Interviewer: The target is the chi subunit of DNA polymerase III from Rhodocyclales, and the binder is a nanobody, numbered sequentially along its chain.

Target: MTEVNCYHDQPDRLTQAVRLAALAWERRKPITFFIPDPARAEAFDKALWANDPLSFIPHCHSNSAEADRTLIIITDNLDVVQQDELLVNLADEVPAGFARYQRLFEIVTRHDDDKATARERMAFYKDRGYPITYRKSN

Starting nanobody: QVQLQESGGGLVQPGGSLRLSCAASGSLSGILFVGWYRQAPGKQREPVAISASDGSTFYAEPVKGRFTISRDNAQNKVYLQMNSLKPEDTAVYYCWLIDRRTGRLSWGQGTQVTVSS

The predicted pose of the binder on its target:
Amino acid sequence: MTEVNCYHDQPDRLTQAVRLAALAWERRKPITFFIPDPARAEAFDKALWANDPLSFIPHCHSNSAEADRTLIIITDNLDVVQQDELLVNLADEVPAGFARYQRLFEIVTRHDDDKATARERMAFYKDRGYPITYRKSN
Amino acid sequence: QVQLQESGGGLVQPGGSLRLSCAASGSLSGILFVGWYRQAPGKQREPVAISASDGSTFYAEPVKGRFTISRDNAQNKVYLQMNSLKPEDTAVYYCWLIDRRTGRLSWGQGTQVTVSS
């Protein structure tokens, strides 16, 4: 059953998402980022470039020819992704297809509108009996 | 959504200097990253410079040592100081930012820089 890890009280979602990508790359772990909003996907791509100017973190979109050879995948559709280990949600909804993943990371900021949509997602996981671990920061 | 407007482009001789300005409609204090991209005719956009909220900066290799990104939080402006300009720097330069709250990218309309002998 998918383990839900919730990073709460964050100043923003993107910084924690980039940290998760950097950790996964360091450990050579496959990780999927669910980002259906194109403006958020572009921001994540640029933030990965800024993370370490001496070391590029390889990543691609799930529609790329290199997707099956790339550890860090950005997608708007989990059904076309082969990975099943680590999932990061950067959408405002529950990712359709999340349950095949071993672990799902949710990131919740201190902003009221983000907390409102996150509350609905966390209630969804809780009501269905998914194990939830809350983390304030890593 | 924050609106962005670039200015300060123009025609300059090789070896010359320009200072680009990017005016933001909102406070830069709520911004994770600001930066510049450029696009030459017939080419894809390429990164130029990034300024993070913690004051750190990053530069693409072709411009390192020649270009400097800076902020003026009081005026909600971002600058790109371009020195030792080369014909290869000819492009439309776009300012962009990432809103910390929404995690979304916004682009400006661009300003033309032409370096010609």
């Amino acid at each position: 059953m998918t383990e839900v890890n919730c990073y709460h009280d964050q100043p923003d979602r993107l910084t924690q998402a980039v940290r998760l990508a950097a950790l996964a790359w360091e450990r050579r772990k496959p990780i999927t980022f669910f980002i259906p909003d194109p403006a958020r996907a572009e921001a994540f791509d640029k933030a990965l470039w800024a993370n370490d100017p001496l070391s590029f973190i390889p990543h691609c979109h799930s529609n790329s020819a290199e997707a099956d050879r790339t550890l860090i995948i950005i997608t708007d559709n989990l059904d076309v992704v082969q990975q099943d280990e680590l999932l990061v949600n950067l959408a405002d909804e529950v990712p359709a297809g999340f349950a095949r993943y071993q672990r799902l990371f949710e990131i919740v900021t201190r902003h009221d509108d983000d907390k409102a949509t996150a509350r609905e997602r966390m209630a969804f996981y809780k009501d269905r009996g998914y194990p939830i671990t809350y983390r304030k920061s890593n | 959504q924050v609106q962005l407007q670039e200015s300060g482009g123009g025609l300059v001789q090789p070896g010359g200097s320009l200072r680009l300005s990017c005016a933001a409609s909102g406070s830069l204090s709520g911004i994770l990253f600001v930066g510049w991209y450029r696009q030459a005719p017939g080419k894809q956009r390429e990164p130029v410079a990034i300024s993070a909220s913690d004051g750190s900066t990053f530069y693409a290799e072709p411009v390192k040592g020649r270009f400097t990104i800076s902020r003026d939080n009081a005026q909600n402006k971002v600058y790109l100081q371009m020195n030792s300009l080369k014909p290869e720097d000819t492009a439309v330069y776009y300012c962009w930012l990432i809103d910390r709250r929404t995690g979304r990218l916004s682009w400006g309309q661009g300003t033309q820089v032409t370096v010609s002998s």

What surface does the nanobody cover?

Designer: Mainly a helix running from A39 to A50, plus nearby L14 and a rim that includes acidic D12, D37 and D113. All structures and outcomes here come from computation, not measurement. Each trial is compared with the parent sequence, the best design so far.

Interviewer: Does R100Y/R104M make the association less stable?

Designer: Yes, far less stable in the prediction, with no reliable pose. These CDR3 arginines form salt bridges in the parent sequence, R100 with target D12 and R104 with target D37. Losing both charges probably hurts, though their effects can't be separated.

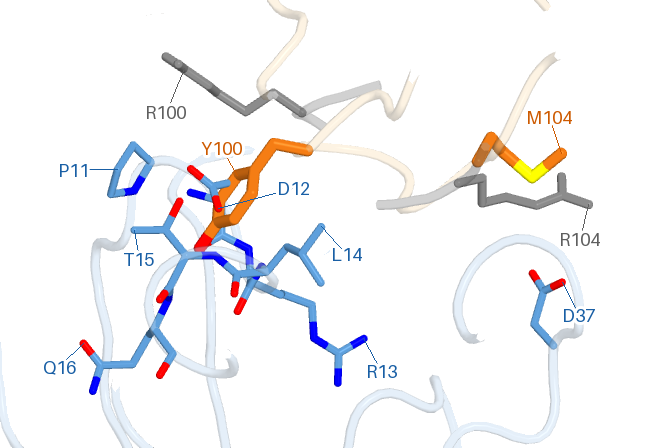
R100Y/R104M overlaid on the parent pose near target D12 and D37, with old side chains gray, new ones orange and target residues blue. The close-ups each come from a single predicted structure, whose polar contacts are dashed; a bond that most other predictions lack is treated as absent in the text.

Interviewer: What is the binding consequence of R100D?

Designer: Reduced predicted binding. The salt bridge disappears, and aspartate only grazes target D12 and H111. Binder W107 gains a hydrogen bond to target E42, but that apparently can't compensate for putting an acid near an acid.

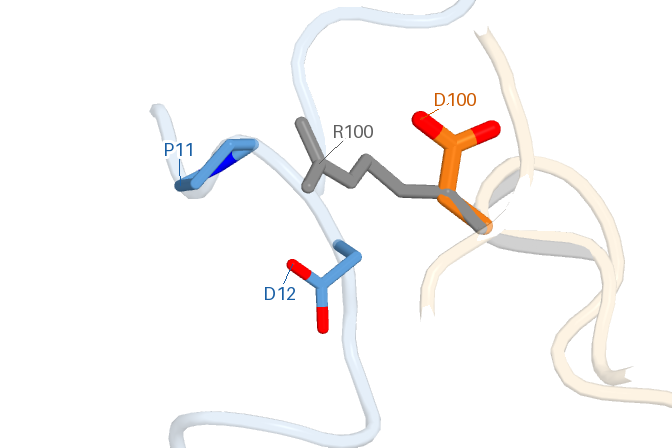
R100D with target P11 and D12.

Interviewer: Is F58Y likely to be harmful?

Designer: No, it is predicted to be neutral, and isn't kept. This CDR2 phenylalanine rests against target A50 and P53. Tyrosine retains only P53, and its hydroxyl finds no partner.

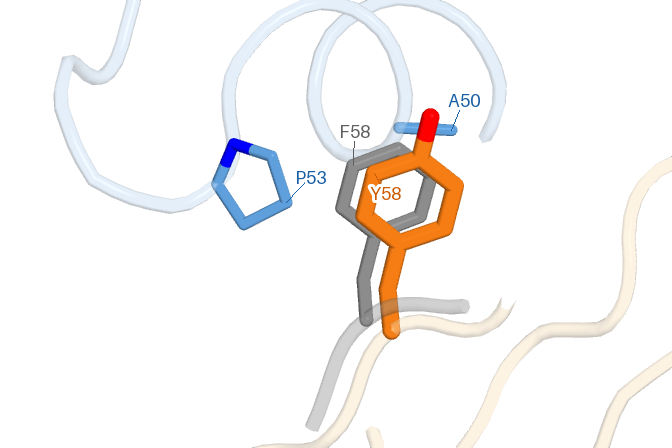
F58Y with target A50 and P53.

Interviewer: Would A52L/G103L bind less well than the parent sequence?

Designer: Yes, far less well by prediction, and no convincing complex forms. Binder A52 in CDR2 has no steady contact, while G103 in CDR3 skims target A39, R40 and A43. Either leucine might crowd the interface or distort its loop.

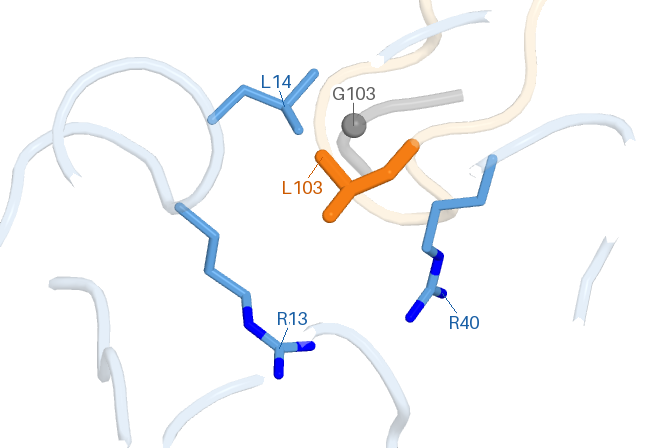
G103L with target R13, L14 and R40.

Interviewer: Would F33L be worth keeping?

Designer: No, predicted binding declines sharply and the pose becomes uncertain. F33 in CDR1 lies against target A47 and A50. Small alanines leave a shallow surface, which a broad ring probably covers better than a branched leucine.

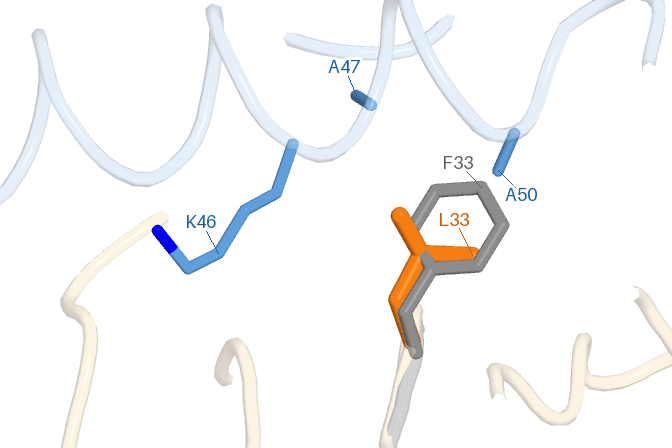
F33L overlaid on the parent pose, with target K46, A47 and A50.

Interviewer: Does L32F/R100I destabilize the association?

Designer: Yes, greatly, in the model, which finds no dependable pose. Binder L32 in CDR1 touches target D12 and L14, where a ring may fit poorly. Isoleucine also can't replace R100's salt bridge to D12. Either change could be responsible.

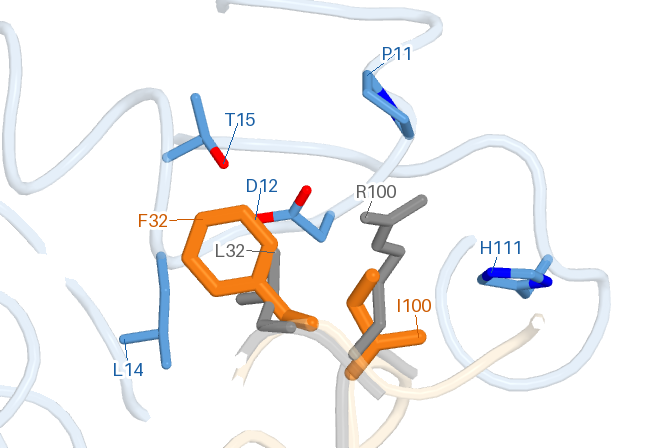
L32F/R100I with target P11, D12, L14, T15 and H111.

Interviewer: How does F33Y/G103S affect binding?

Designer: Predicted binding is enhanced, so this becomes the parent sequence. Y33 keeps the ring against target A47 and A50, and S103 now meets target L14. Elsewhere, binder W107 gains a hydrogen bond to target E42, while binder I98 loses touch with L14 and binder R104 with target R40. Neither substitution can be credited alone.

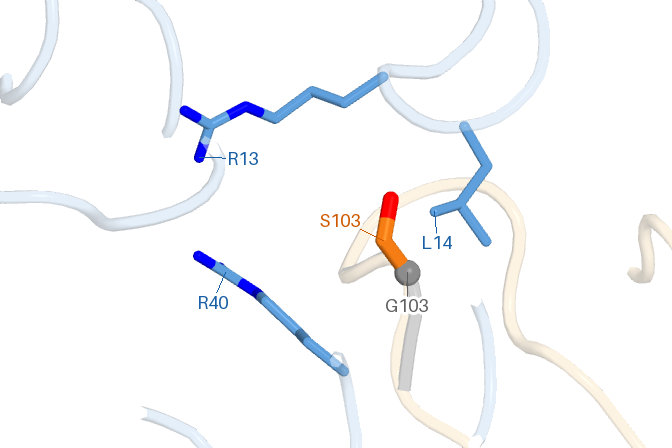
G103S with target R13, L14 and R40.

Interviewer: Is S103F likely to do harm?

Designer: Yes, the prediction is weaker binding. Phenylalanine extends beyond target L14 to R13, R40 and L90, and binder I98 regains L14. But binder R104 now sits close to target R40, another positive charge. Bulk may shift the loop unfavorably, so more contact needn't mean a better fit.

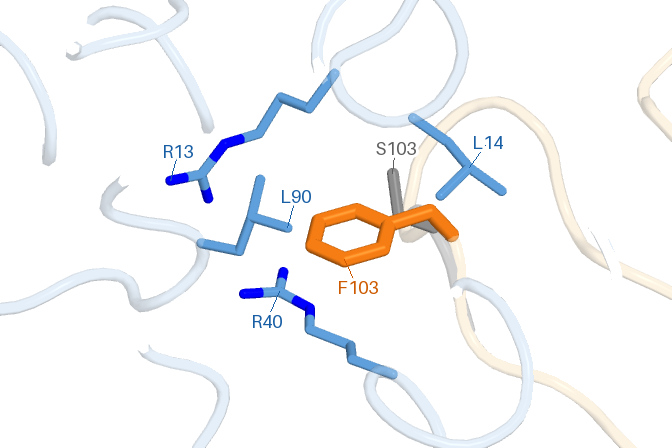
S103F with target R13, L14, R40 and L90.

Interviewer: Would F58L/R104K bind less well?

Designer: No, about as well in the prediction, so the parent sequence stays. L58 touches target A50 as well as P53. K104 preserves the salt bridge to target D37, though it approaches positive R40, which binder S103 now also touches. Lysine seems a workable stand-in, at least in this pairing.

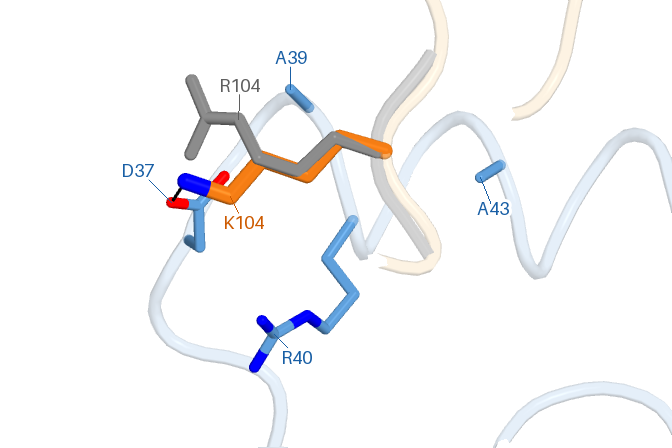
R104K with target D37, A39, R40 and A43.

Interviewer: Would F58D be worth adopting?

Designer: Not especially; predicted binding barely changes. Aspartate still touches target P53, and binder S103 picks up target R40. The ring at 58 apparently contributes little.

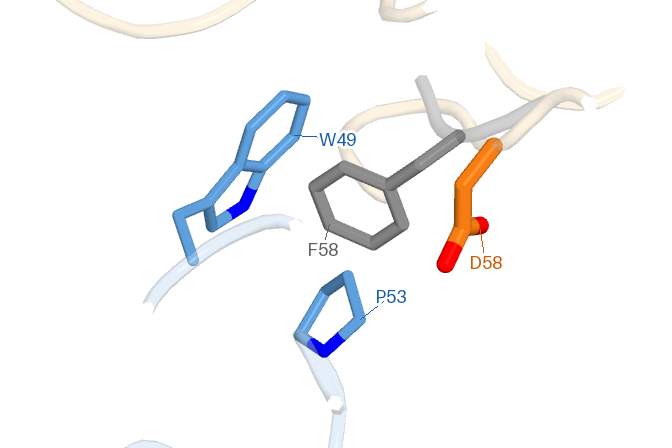
F58D with target W49 and P53.

Interviewer: Does L32A/T102I make the complex less stable?

Designer: Yes, much less, according to the prediction, with no trustworthy pose. Alanine shortens the side chain that reaches target D12 and L14. Binder T102 has a backbone hydrogen bond to target R40, which isoleucine might disturb indirectly. The pair doesn't reveal which matters more.

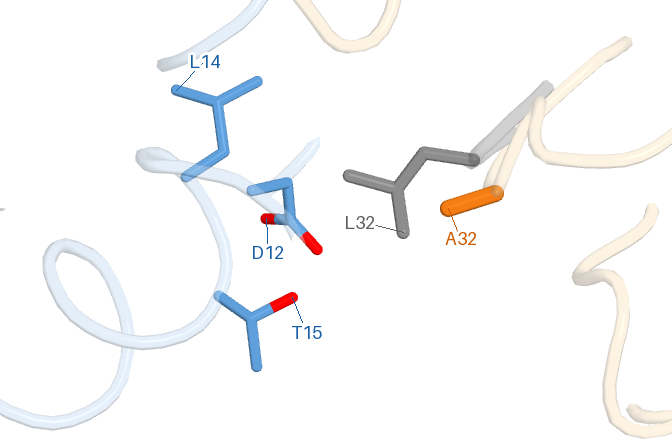
L32A overlaid on the parent pose, with target D12, L14 and T15.

Interviewer: What does S53P in the binder mean for binding?

Designer: Enhanced predicted binding, and it joins the parent sequence. Neither serine nor proline at this CDR2 position steadily touches the target. Binder I98 regains target L14, and binder R100 loses its packing against target D12 while keeping the salt bridge. Those shifts don't clearly explain the gain; proline may stiffen the loop in a useful shape.

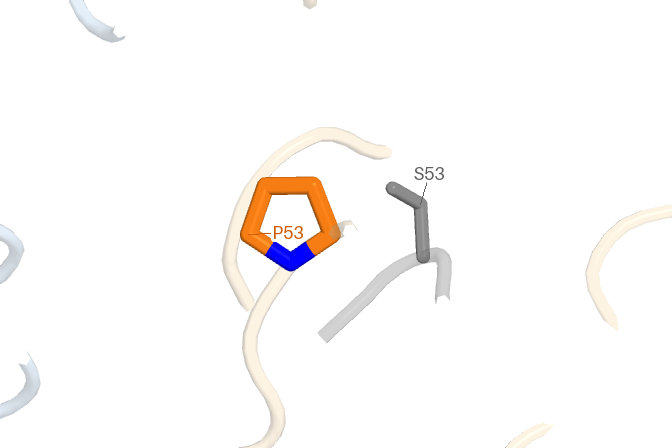
S53P, with no target residue near enough to be drawn.

Interviewer: Is I98K/R101E likely to be harmful?

Designer: Yes, predicted to be very harmful, leaving no credible pose. In CDR3, I98 nestles against target L14 and A43, while R101 touches target H111 and forms a salt bridge with D113. The pair puts a charge in a nonpolar spot and reverses a complementary one; either could suffice.

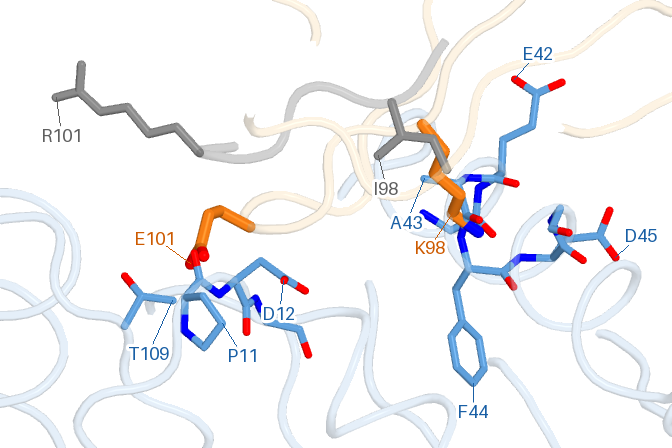
I98K/R101E overlaid on the parent pose, with target residues including D12, E42, A43 and K46.

Interviewer: Would F58K bind less well than the parent sequence?

Designer: No, it is predicted to bind better, and is carried forward. Phenylalanine touched target A50 and P53. Lysine instead lies along target W49, hydrogen bonds to its backbone and to S55, and forms a salt bridge with D52. Binder R104 also gains packing against target D37. A long, positive side chain seems to exploit polar partners that tyrosine, leucine and aspartate left unused.

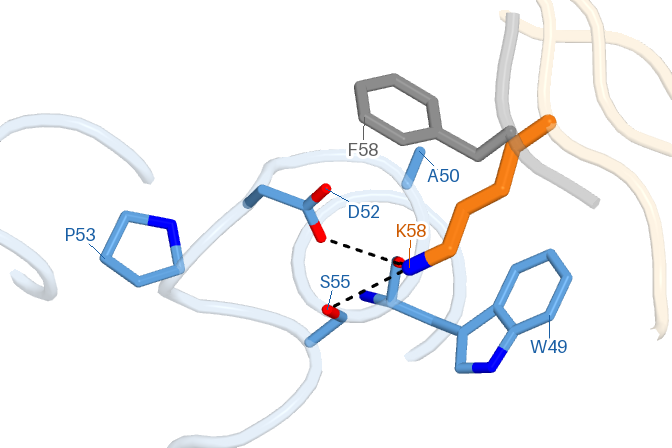
F58K with target W49, A50, D52, P53 and S55.

Interviewer: Would L32M be worth keeping?

Designer: No, predicted binding declines. Methionine touches the same target residues as leucine, D12 and L14, so the contacts don't explain it. Leucine's branched, less flexible shape may simply fit better.

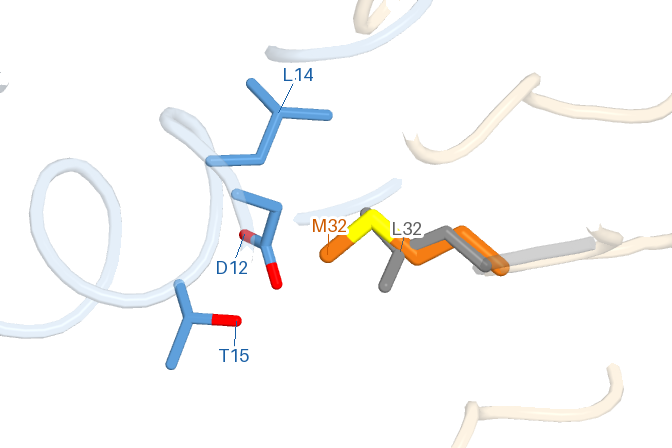
L32M with target D12, L14 and T15.

Interviewer: Which design is best overall?

Designer: The one carrying F33Y/S53P/F58K/G103S. It is predicted to bind far better than the starting nanobody, with a confidently modelled interface in which Y33 also hydrogen bonds to target N51.

Final nanobody: QVQLQESGGGLVQPGGSLRLSCAASGSLSGILYVGWYRQAPGKQREPVAISAPDGSTKYAEPVKGRFTISRDNAQNKVYLQMNSLKPEDTAVYYCWLIDRRTSRLSWGQGTQVTVSS

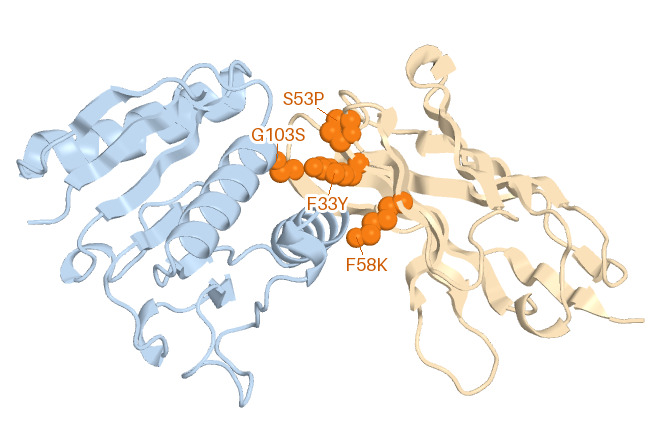
The final complex, with the target pale blue, the binder pale orange and side chains differing from the start as orange spheres.

Interviewer: What does this target want from a binder?

Designer: The predictions favor positive side chains facing its acidic rim: binder K58 to target D52, R100 to D12, R101 to D113, and arginine or perhaps lysine at 104 to D37.

Within that rim, they favor close packing: an aromatic ring at binder 33 over target A47 and A50, and L32, I98 and a small serine at 103 around target L14. Proline at binder 53 seems to help indirectly. Binder Y37, P47, I50, W96, L105 and W107 cover the rest of the helix, though no trial changes them.

They disfavor an acid at binder 100, leucine at 33, methionine at 32 and a bulky ring at 103. Removing or reversing the CDR3 charges looks risky too, although most of that evidence comes from paired substitutions.